# Tuning a nanobody against a bacterial HPr domain-containing protein

The target, a bacterial HPr domain-containing protein: MTRPSTENDYAERMVEIRHEEGLHMRPAMQFVDCANNFESQISVQKDTQIVDAKSIMQVTMLAATRGTILKCTARGRDAREAVETLAKILEEGIPPDKGQEKSKEKGPKPP

The starting nanobody (VHH): EVQLVESGGGVVQPGGSLRLSCVASRIILELSIIAWYRQTPGNQRDWLATILTTGIIVYADSVKGRFTVSRDNAKNTVYLQMNSLRPEDTALYYCRDMFGGYWGQGTLVTVSS

A model of the two together, with the target as the first chain:
């Protein structure tokens, strides 16, 4: 039983959602699934609403859209990793329309 | 049962390069978010990089420019290419499936002069 030397670690980061999909069903599911694999407590705040980043129902209730400023906060031994990973997901997007259509498509696959 | 298996570790001199592999069974890596980590002596775990389902890759600042991630869908494998290795890169390296939370067992990289 070892205690992590940074167990009281804390991290926060402000992020602006930059893509039109926002935190809708599919991006929200990916965000929450990722969040659930961190040990830290993780919260997302929109204005005065603070939700548990590990709850799909709470995250979708934020109804966060493009341009929304969110504060991602984490406390725990992997807090910095959690905040950096999750904020990048929010900021740069994981919608298929950005990463797929230019960089790797294409296999010629006519049915 | 999902299994992730890392390989490619070994002993290398400072300045050298190594390529690590993460191969999965019973999960399709292209459909998951895969992260690379390392654990140094002293029980520290460092996040290195994450490849999203879309193929977008996020790197930790500490390895940006030296480490690269790639994915081979036909072999169900994610790679970590490590260049310009230094003694401080000595660690147990492992991958993790961020949807199911499964960890690999790790592959040891030793960088010694």
């Amino acid at each position: 039983m070892t205690r992590p030397s940074t167990e009281n670690d804390y991290a926060e980061r402000m992020v602006e959602i930059r893509h039109e999909e926002g935190l809708h069903m599919r991006p929200a599911m990916q965000f929450v699934d990722c969040a659930n694999n961190f040990e830290s407590q993780i919260s997302v705040q929109k204005d005065t609403q603070i939700v548990d980043a590990k709850s799909i129902m709470q995250v979708t209730m934020l109804a966060a859209t493009r341009g929304t400023i969110l504060k991602c906060t984490a406390r725990g031994r992997d807090a910095r990793e959690a905040v950096e990973t999750l904020a990048k997901i929010l900021e740069e997007g994981i919608p298929p329309d950005k990463g797929q259509e230019k960089s790797k498509e294409k296999g010629p696959k006519p049915p | 049962e999902v299994q992730l298996v890392e390989s490619g570790g070994g002993v290398v001199q400072p300045g050298g390069s190594l390529r690590l592999s993460c191969v999965a069974s019973r999960i399709i890596l292209e459909l998951s978010i895969i992260a690379w980590y390392r654990q140094t002596p002293g029980n520290q775990r460092d996040w290195l990089a994450t490849i999203l389902t879309t193929g977008i890759i996020v790197y930790a600042d500490s390895v940006k420019g030296r480490f690269t991630v790639s994915r081979d869908n036909a072999k169900n494998t994610v790679y970590l290419q490590m260049n310009s290795l230094r003694p401080e890169d000595t660690a147990l390296y492992y991958c993790r499936d961020m949807f199911g939370g499964y960890w690999g067992q790790g592959t040891l990289v030793t960088v010694s002069s």

The site is mostly helical, covering target residues Q30 to N37 and E81 to E92, with loop residues F38, R77 and G93 to P95 alongside. At the start, the nanobody's CDR3 gathers around target N37 and F38, framework residues Y37 and W47 meet target E81, and V58 in CDR2 rests on target K88. Numbering is sequential along each chain, with no antibody scheme applied.

Every structure and binding effect described here is a computed prediction, not a measurement.

## 1. L52F, R96T and G100N

The first candidate combines L52F in CDR2 with R96T and G100N in CDR3, and it ranks worse than the start. No reliable binding pose emerges. L52 has no stable contact to lose and G100 only grazes target N37, but R96 lies against N37 and hydrogen bonds to its backbone. Threonine may be too short for that job, though the three substitutions cannot be separated.

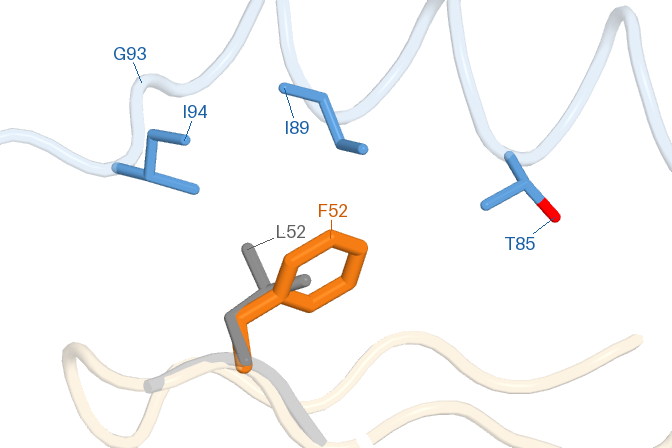
L52F overlaid on the earlier pose near target T85, I89 and I94, with the old side chain gray, the new one orange and target residues blue. The close-ups each come from a single predicted structure, whose polar contacts are dashed; a bond that most other predictions lack is treated as absent in the text.

## 2. F99S

Putting serine at CDR3 position 99 gives a poorer predicted binder, with no dependable placement on the target. F99 hydrogen bonds to target N37 through its backbone, which serine could in principle do too. The contacts therefore leave the loss unexplained, although a small polar residue may support the loop less well.

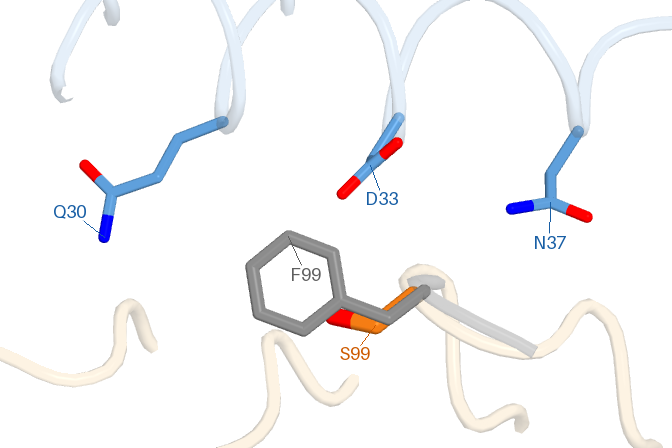
F99S overlaid on the earlier pose beside target Q30, D33 and N37.

## 3. F99L

Leucine at the same position brings a large predicted gain. The nanobody shifts, keeps the backbone hydrogen bond to target N37, and now packs L99 against target Q30 and C34. A flexible aliphatic side chain seems to settle against this helix more readily than a rigid ring. This candidate becomes the running best.

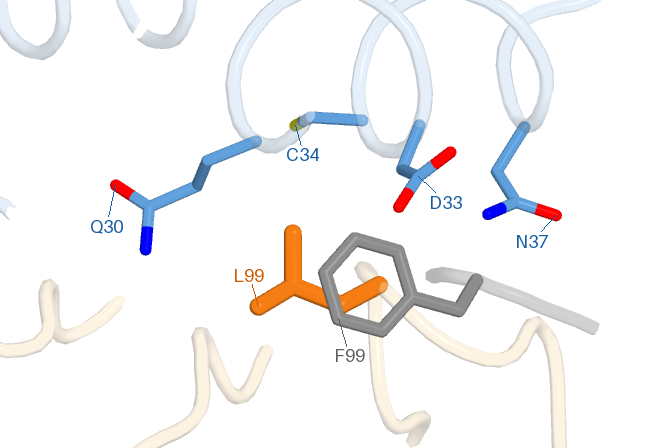
F99L with target Q30, D33, C34 and N37.

## 4. I33V, L52F and G100A

With I33V in CDR1, L52F in CDR2 and G100A in CDR3, the candidate ranks far worse and has no credible pose. In the running best, I33 sits on target I89, L52 leans on target K88, and G100 brushes target N37. Trimming one packing residue, enlarging another and stiffening the loop could each contribute.

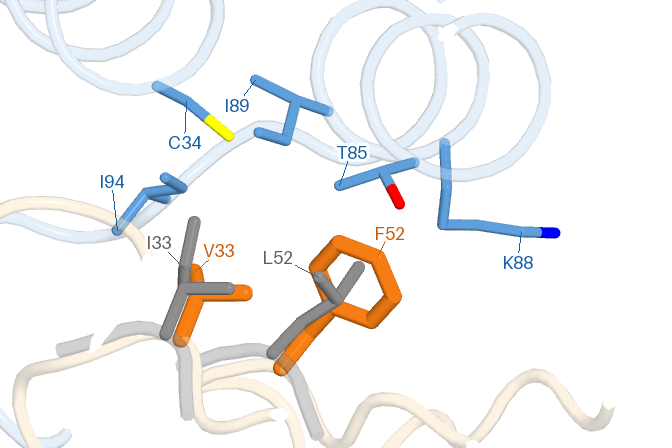
L52F and I33V among target C34, T85, K88, I89 and I94.

## 5. I56T and L99V

Pairing I56T in CDR2 with L99V in CDR3 is predicted to bind much more tightly. I56 hardly reaches target E92, whereas T56 hydrogen bonds to it and packs against both E92 and K88. A hydroxyl is a natural partner for that carboxylate. V99 keeps the backbone bond to target N37 and rests on D33 in place of Q30 and C34.

The pose also moves, letting binder T54 pack and hydrogen bond with target E92 and binder Q44 hydrogen bond to target R77. Neither substitution can claim the gain alone, and both enter the running best.

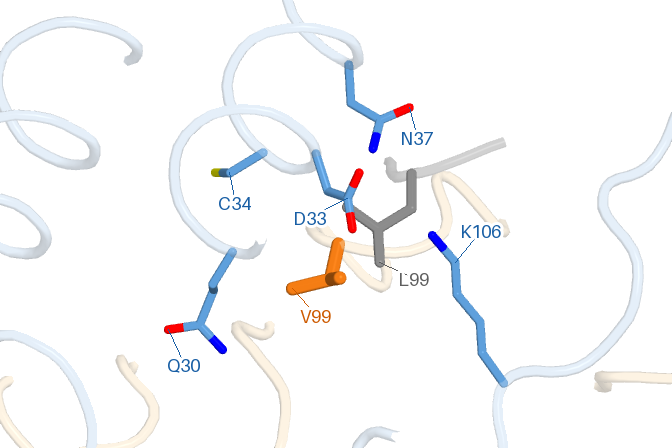
L99V with target Q30, D33, C34 and N37.

## 6. T53Y

The CDR2 substitution T53Y is computed to be strongly unfavorable. T53 hydrogen bonds to target Q30 and touches P95. Tyrosine spreads over target G93, I94 and P95 but gives up the hydrogen bond. As the nanobody shifts, its I33 leaves target Q30 and its W47 leaves target E84. In this setting, the ring appears to cost more elsewhere than it earns on the loop.

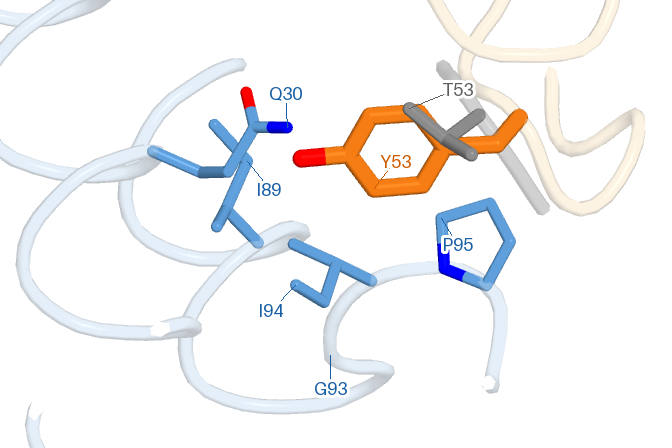
T53Y with target Q30, I89, G93, I94 and P95.

## 7. I33F, V58I and V99F

Enlarging three side chains through I33F, V58I and V99F produces a large predicted loss and leaves the pose uncertain. All three original residues already touch the target: I33 at Q30 and I89, V58 at K88, and V99 at D33 and N37. Crowding is plausible, and the result agrees with the earlier preference for leucine over phenylalanine at 99.

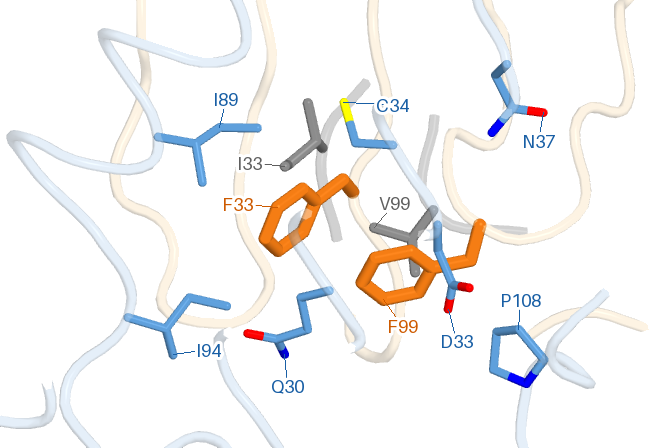
V99F and I33F near target Q30, D33, C34, N37 and I89.

## 8. I33L

On its own, I33L makes a much poorer predicted binder, and no convincing complex forms. Leucine matches isoleucine in size and hydrophobicity but branches farther from the backbone. That suggests the fit against target Q30 and I89, or the local shape of the nanobody, depends on a β-branched residue here.

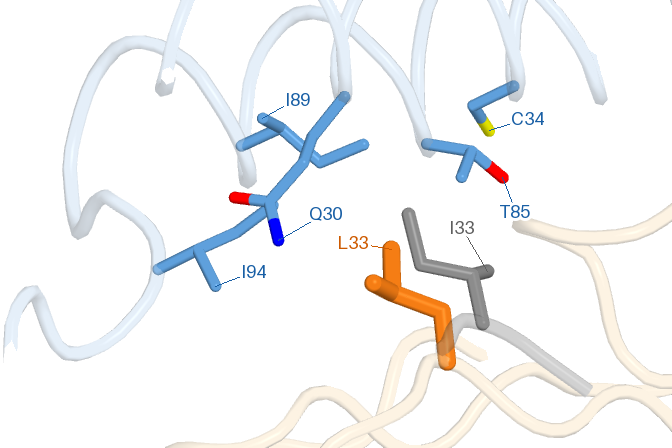
I33L with target Q30, C34, T85, I89 and I94.

## 9. I33R and G101A

This candidate carries I33R and the CDR3 substitution G101A, and it ranks far worse. Its placement is unresolved. Arginine brings a long, charged side chain to a position that packs against hydrophobic target I89, a likely mismatch. G101 only skims target N37, but losing its flexibility could matter too.

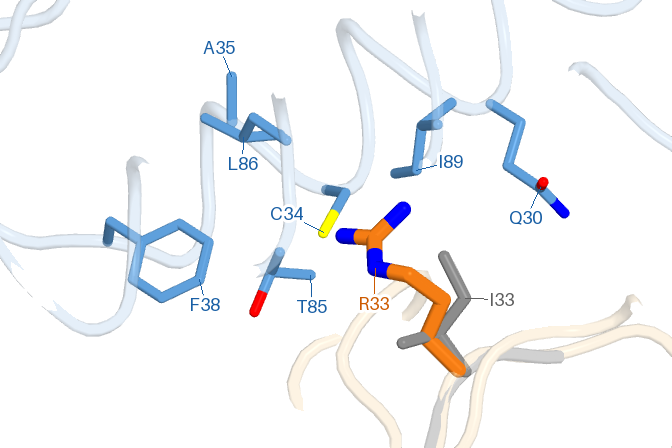
I33R overlaid on the earlier pose near target Q30, C34, F38, T85 and I89.

## 10. I33K and T50L

Combining I33K with T50L in CDR2 is predicted to bind much more weakly, again without a trustworthy pose. Lysine may face the same difficulty as arginine beside target I89. T50 is in marginal contact with target T85, and whether leucine fits there remains open.

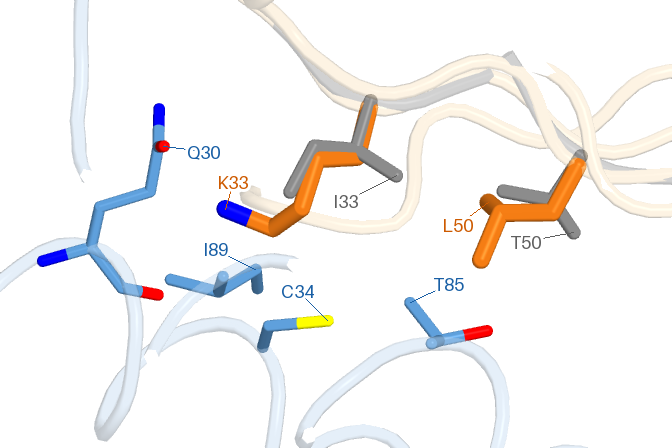
I33K and T50L overlaid on the earlier pose near target Q30, C34, T85 and I89.

## 11. M98L

Swapping M98 in CDR3 for leucine leaves the ranking about level. L98 preserves the backbone bond to target N37 and the packing on F38, and it also reaches C34. In the adjusted pose, binder Q44 trades its hydrogen bond with target R77 for one with T6, and binder T54 meets target P95. Either hydrophobic side chain seems adequate, and the running best keeps methionine.

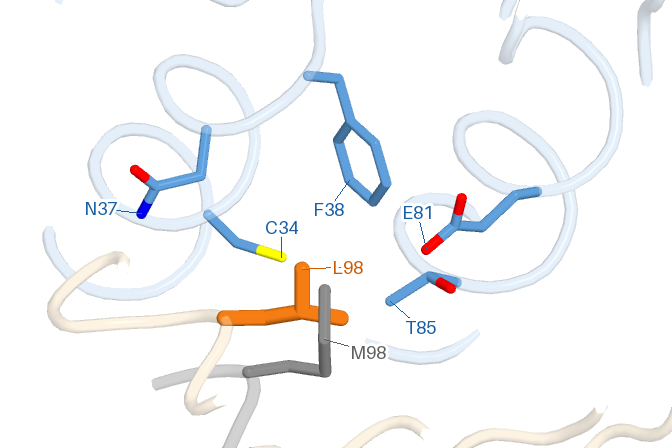
M98L with target C34, N37, F38, E81 and T85.

## 12. I33F and G100D

Together, I33F and G100D give a large predicted loss. F33 packs against target C34, I89 and I94 but no longer Q30, and the accompanying shift takes binder W47 off target E84. D100, like the glycine, only grazes target N37. The ring may displace the nanobody, or aspartate may strain CDR3. Either way, added hydrophobic contact does not guarantee a better rank.

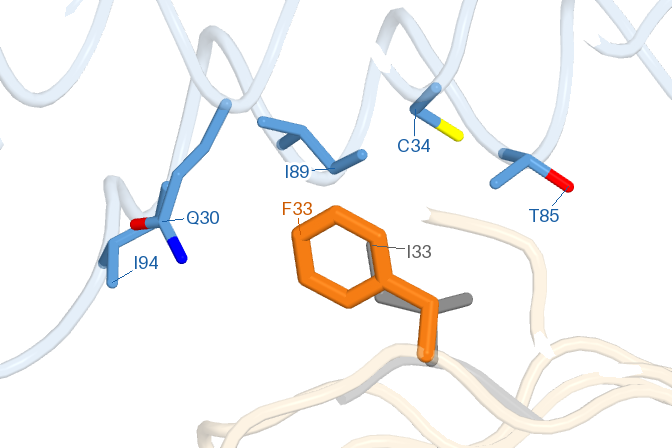
I33F with target Q30, C34, T85, I89 and I94.

## 13. I33V, T53Y and T54F

The candidate with I33V, T53Y and T54F ranks better. V33 withdraws to light contact with target T85 and I89. Y53 retains the hydrogen bond to target Q30 while covering I89, I94 and P95. F54 gives up threonine's hydrogen bond to target E92 and packs on E92, I94 and P95. The pose shifts so that binder L31 meets target P95, while L52 loses target I89 and T56 stops packing on E92, though it keeps its hydrogen bond.

T53Y alone was strongly unfavorable, so context matters. One reading is that the smaller V33 makes room for tyrosine at I89, while F54 helps cover the hydrophobic loop. All three substitutions join the running best.

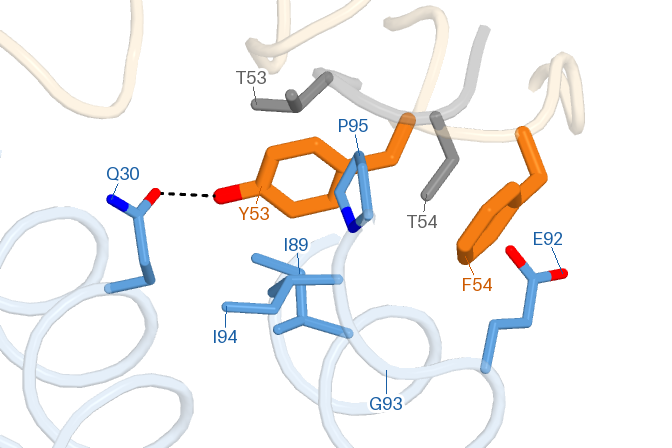
T53Y and T54F with target Q30, I89, E92, I94 and P95.

## 14. L52I, R96D and Y102P

The set L52I, R96D and Y102P is computed to be highly unfavorable and yields no reliable pose. Aspartate cannot reproduce the hydrogen bonds that R96 donates to target N37, making it a reasonable suspect. However, L52I also reshapes a contact with target K88, and proline could distort the end of CDR3 even though Y102 has no lasting target contact.

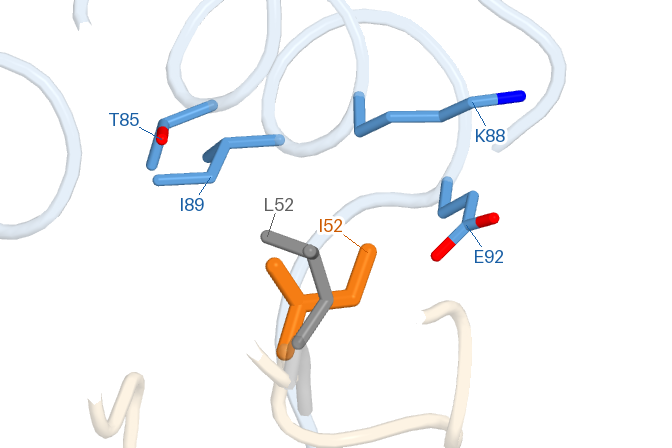
L52I overlaid on the earlier pose near target T85, K88, I89 and E92.

## 15. Y53V

Replacing Y53 with valine ranks far worse. V53 touches only target P95, giving up the hydrogen bond to Q30 and the packing on I89 and I94. Binder L31 also slips off P95 as the pose changes. With V33 and F54 in place, tyrosine's reach and hydrogen bonding appear important.

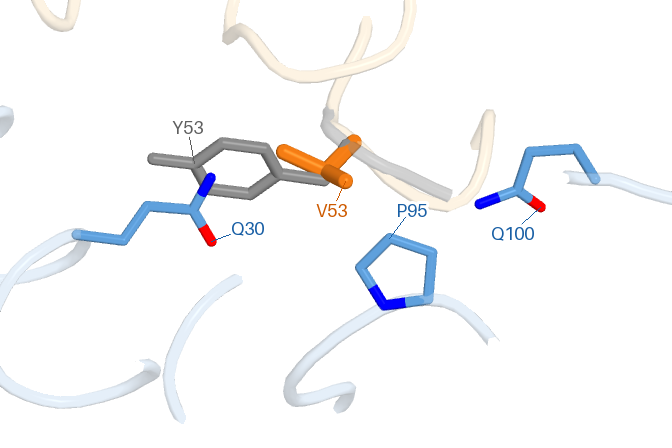
Y53V near target Q30 and P95, with the old binder overlaid on the new pose.

## 16. V33F and G100D

Introducing V33F with G100D makes a far poorer predicted binder whose pose is undetermined. V33 sits lightly against target T85 and I89, and a ring there might compete with Y53 for space. Phenylalanine at 33 and aspartate at 100 also fared badly together in candidate 12, so their separate effects remain unknown.

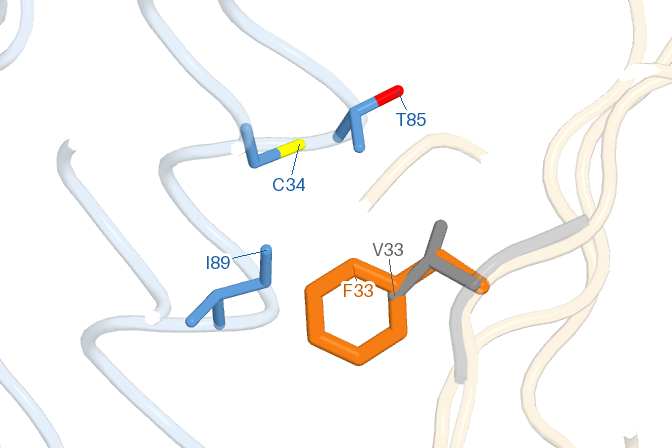
V33F overlaid on the earlier pose near target C34, T85 and I89.

## 17. R96L

The single substitution R96L causes a large predicted loss, with no well-defined complex. R96 packs on target N37 and hydrogen bonds to both its side chain and its backbone. Leucine offers bulk but no side-chain donors. Arginine's length and hydrogen bonding are probably what count, consistent with the candidates carrying threonine or aspartate here.

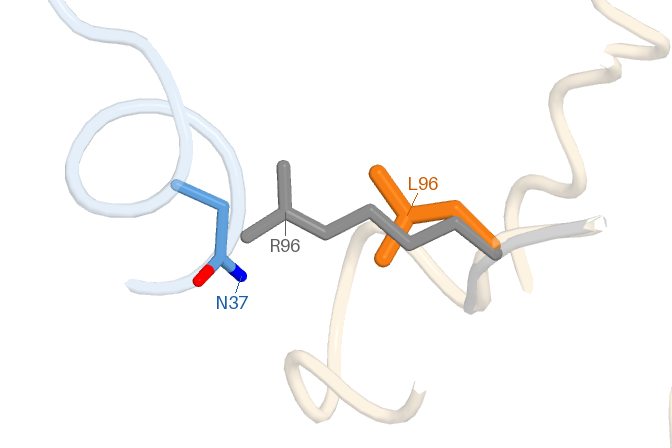
R96L overlaid on the earlier pose beside target N37.

## The overall best and what this target wants

Candidate 13 is the overall best. It differs from the start by I33V, T53Y, T54F, I56T and F99V, ranks far better, and has a confidently predicted interface.

Its sequence: EVQLVESGGGVVQPGGSLRLSCVASRIILELSVIAWYRQTPGNQRDWLATILYFGTIVYADSVKGRFTVSRDNAKNTVYLQMNSLRPEDTALYYCRDMVGGYWGQGTLVTVSS

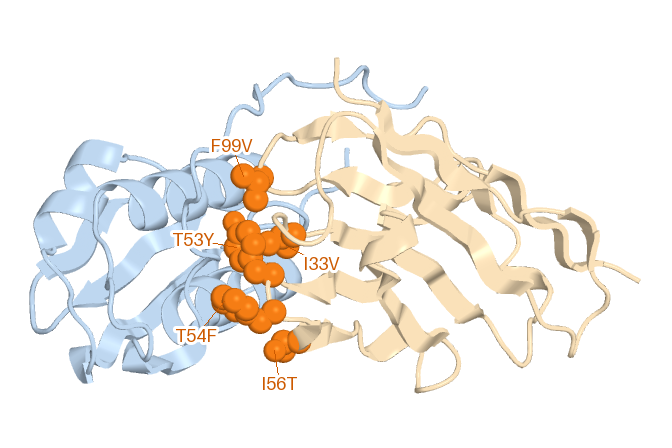
The final complex, with the target pale blue, the binder pale orange and side chains that differ from the start as orange spheres.

The predictions favor a CDR3 anchored on target N37, through arginine at 96 and the backbone of 98 and 99. Methionine or leucine at 98 covers target F38. Position 99 does best with a modest aliphatic residue, leucine or valine, rather than serine or phenylalanine.

In CDR2, they favor Y53 and F54 over the target's I94 and P95, with Y53 also bonding to Q30. That pairing comes with valine at 33, and tyrosine introduced alone is unfavorable. T56 supplies a hydroxyl for target E92, while L52 and V58 pack against target K88 and E84 respectively. Framework Y37 and W47 at target E81, and Q44 at target R77, complete the interface, though they were never varied.

Position 33 appears to need a compact β-branched side chain, since every candidate with leucine, phenylalanine, arginine or lysine there ranks far worse. The predictions also argue against replacing R96 or shrinking Y53 once its neighbors are in place. Replacing G100 or G101 never features in an improved candidate, but those glycines were only changed alongside other positions, so that caution is weaker.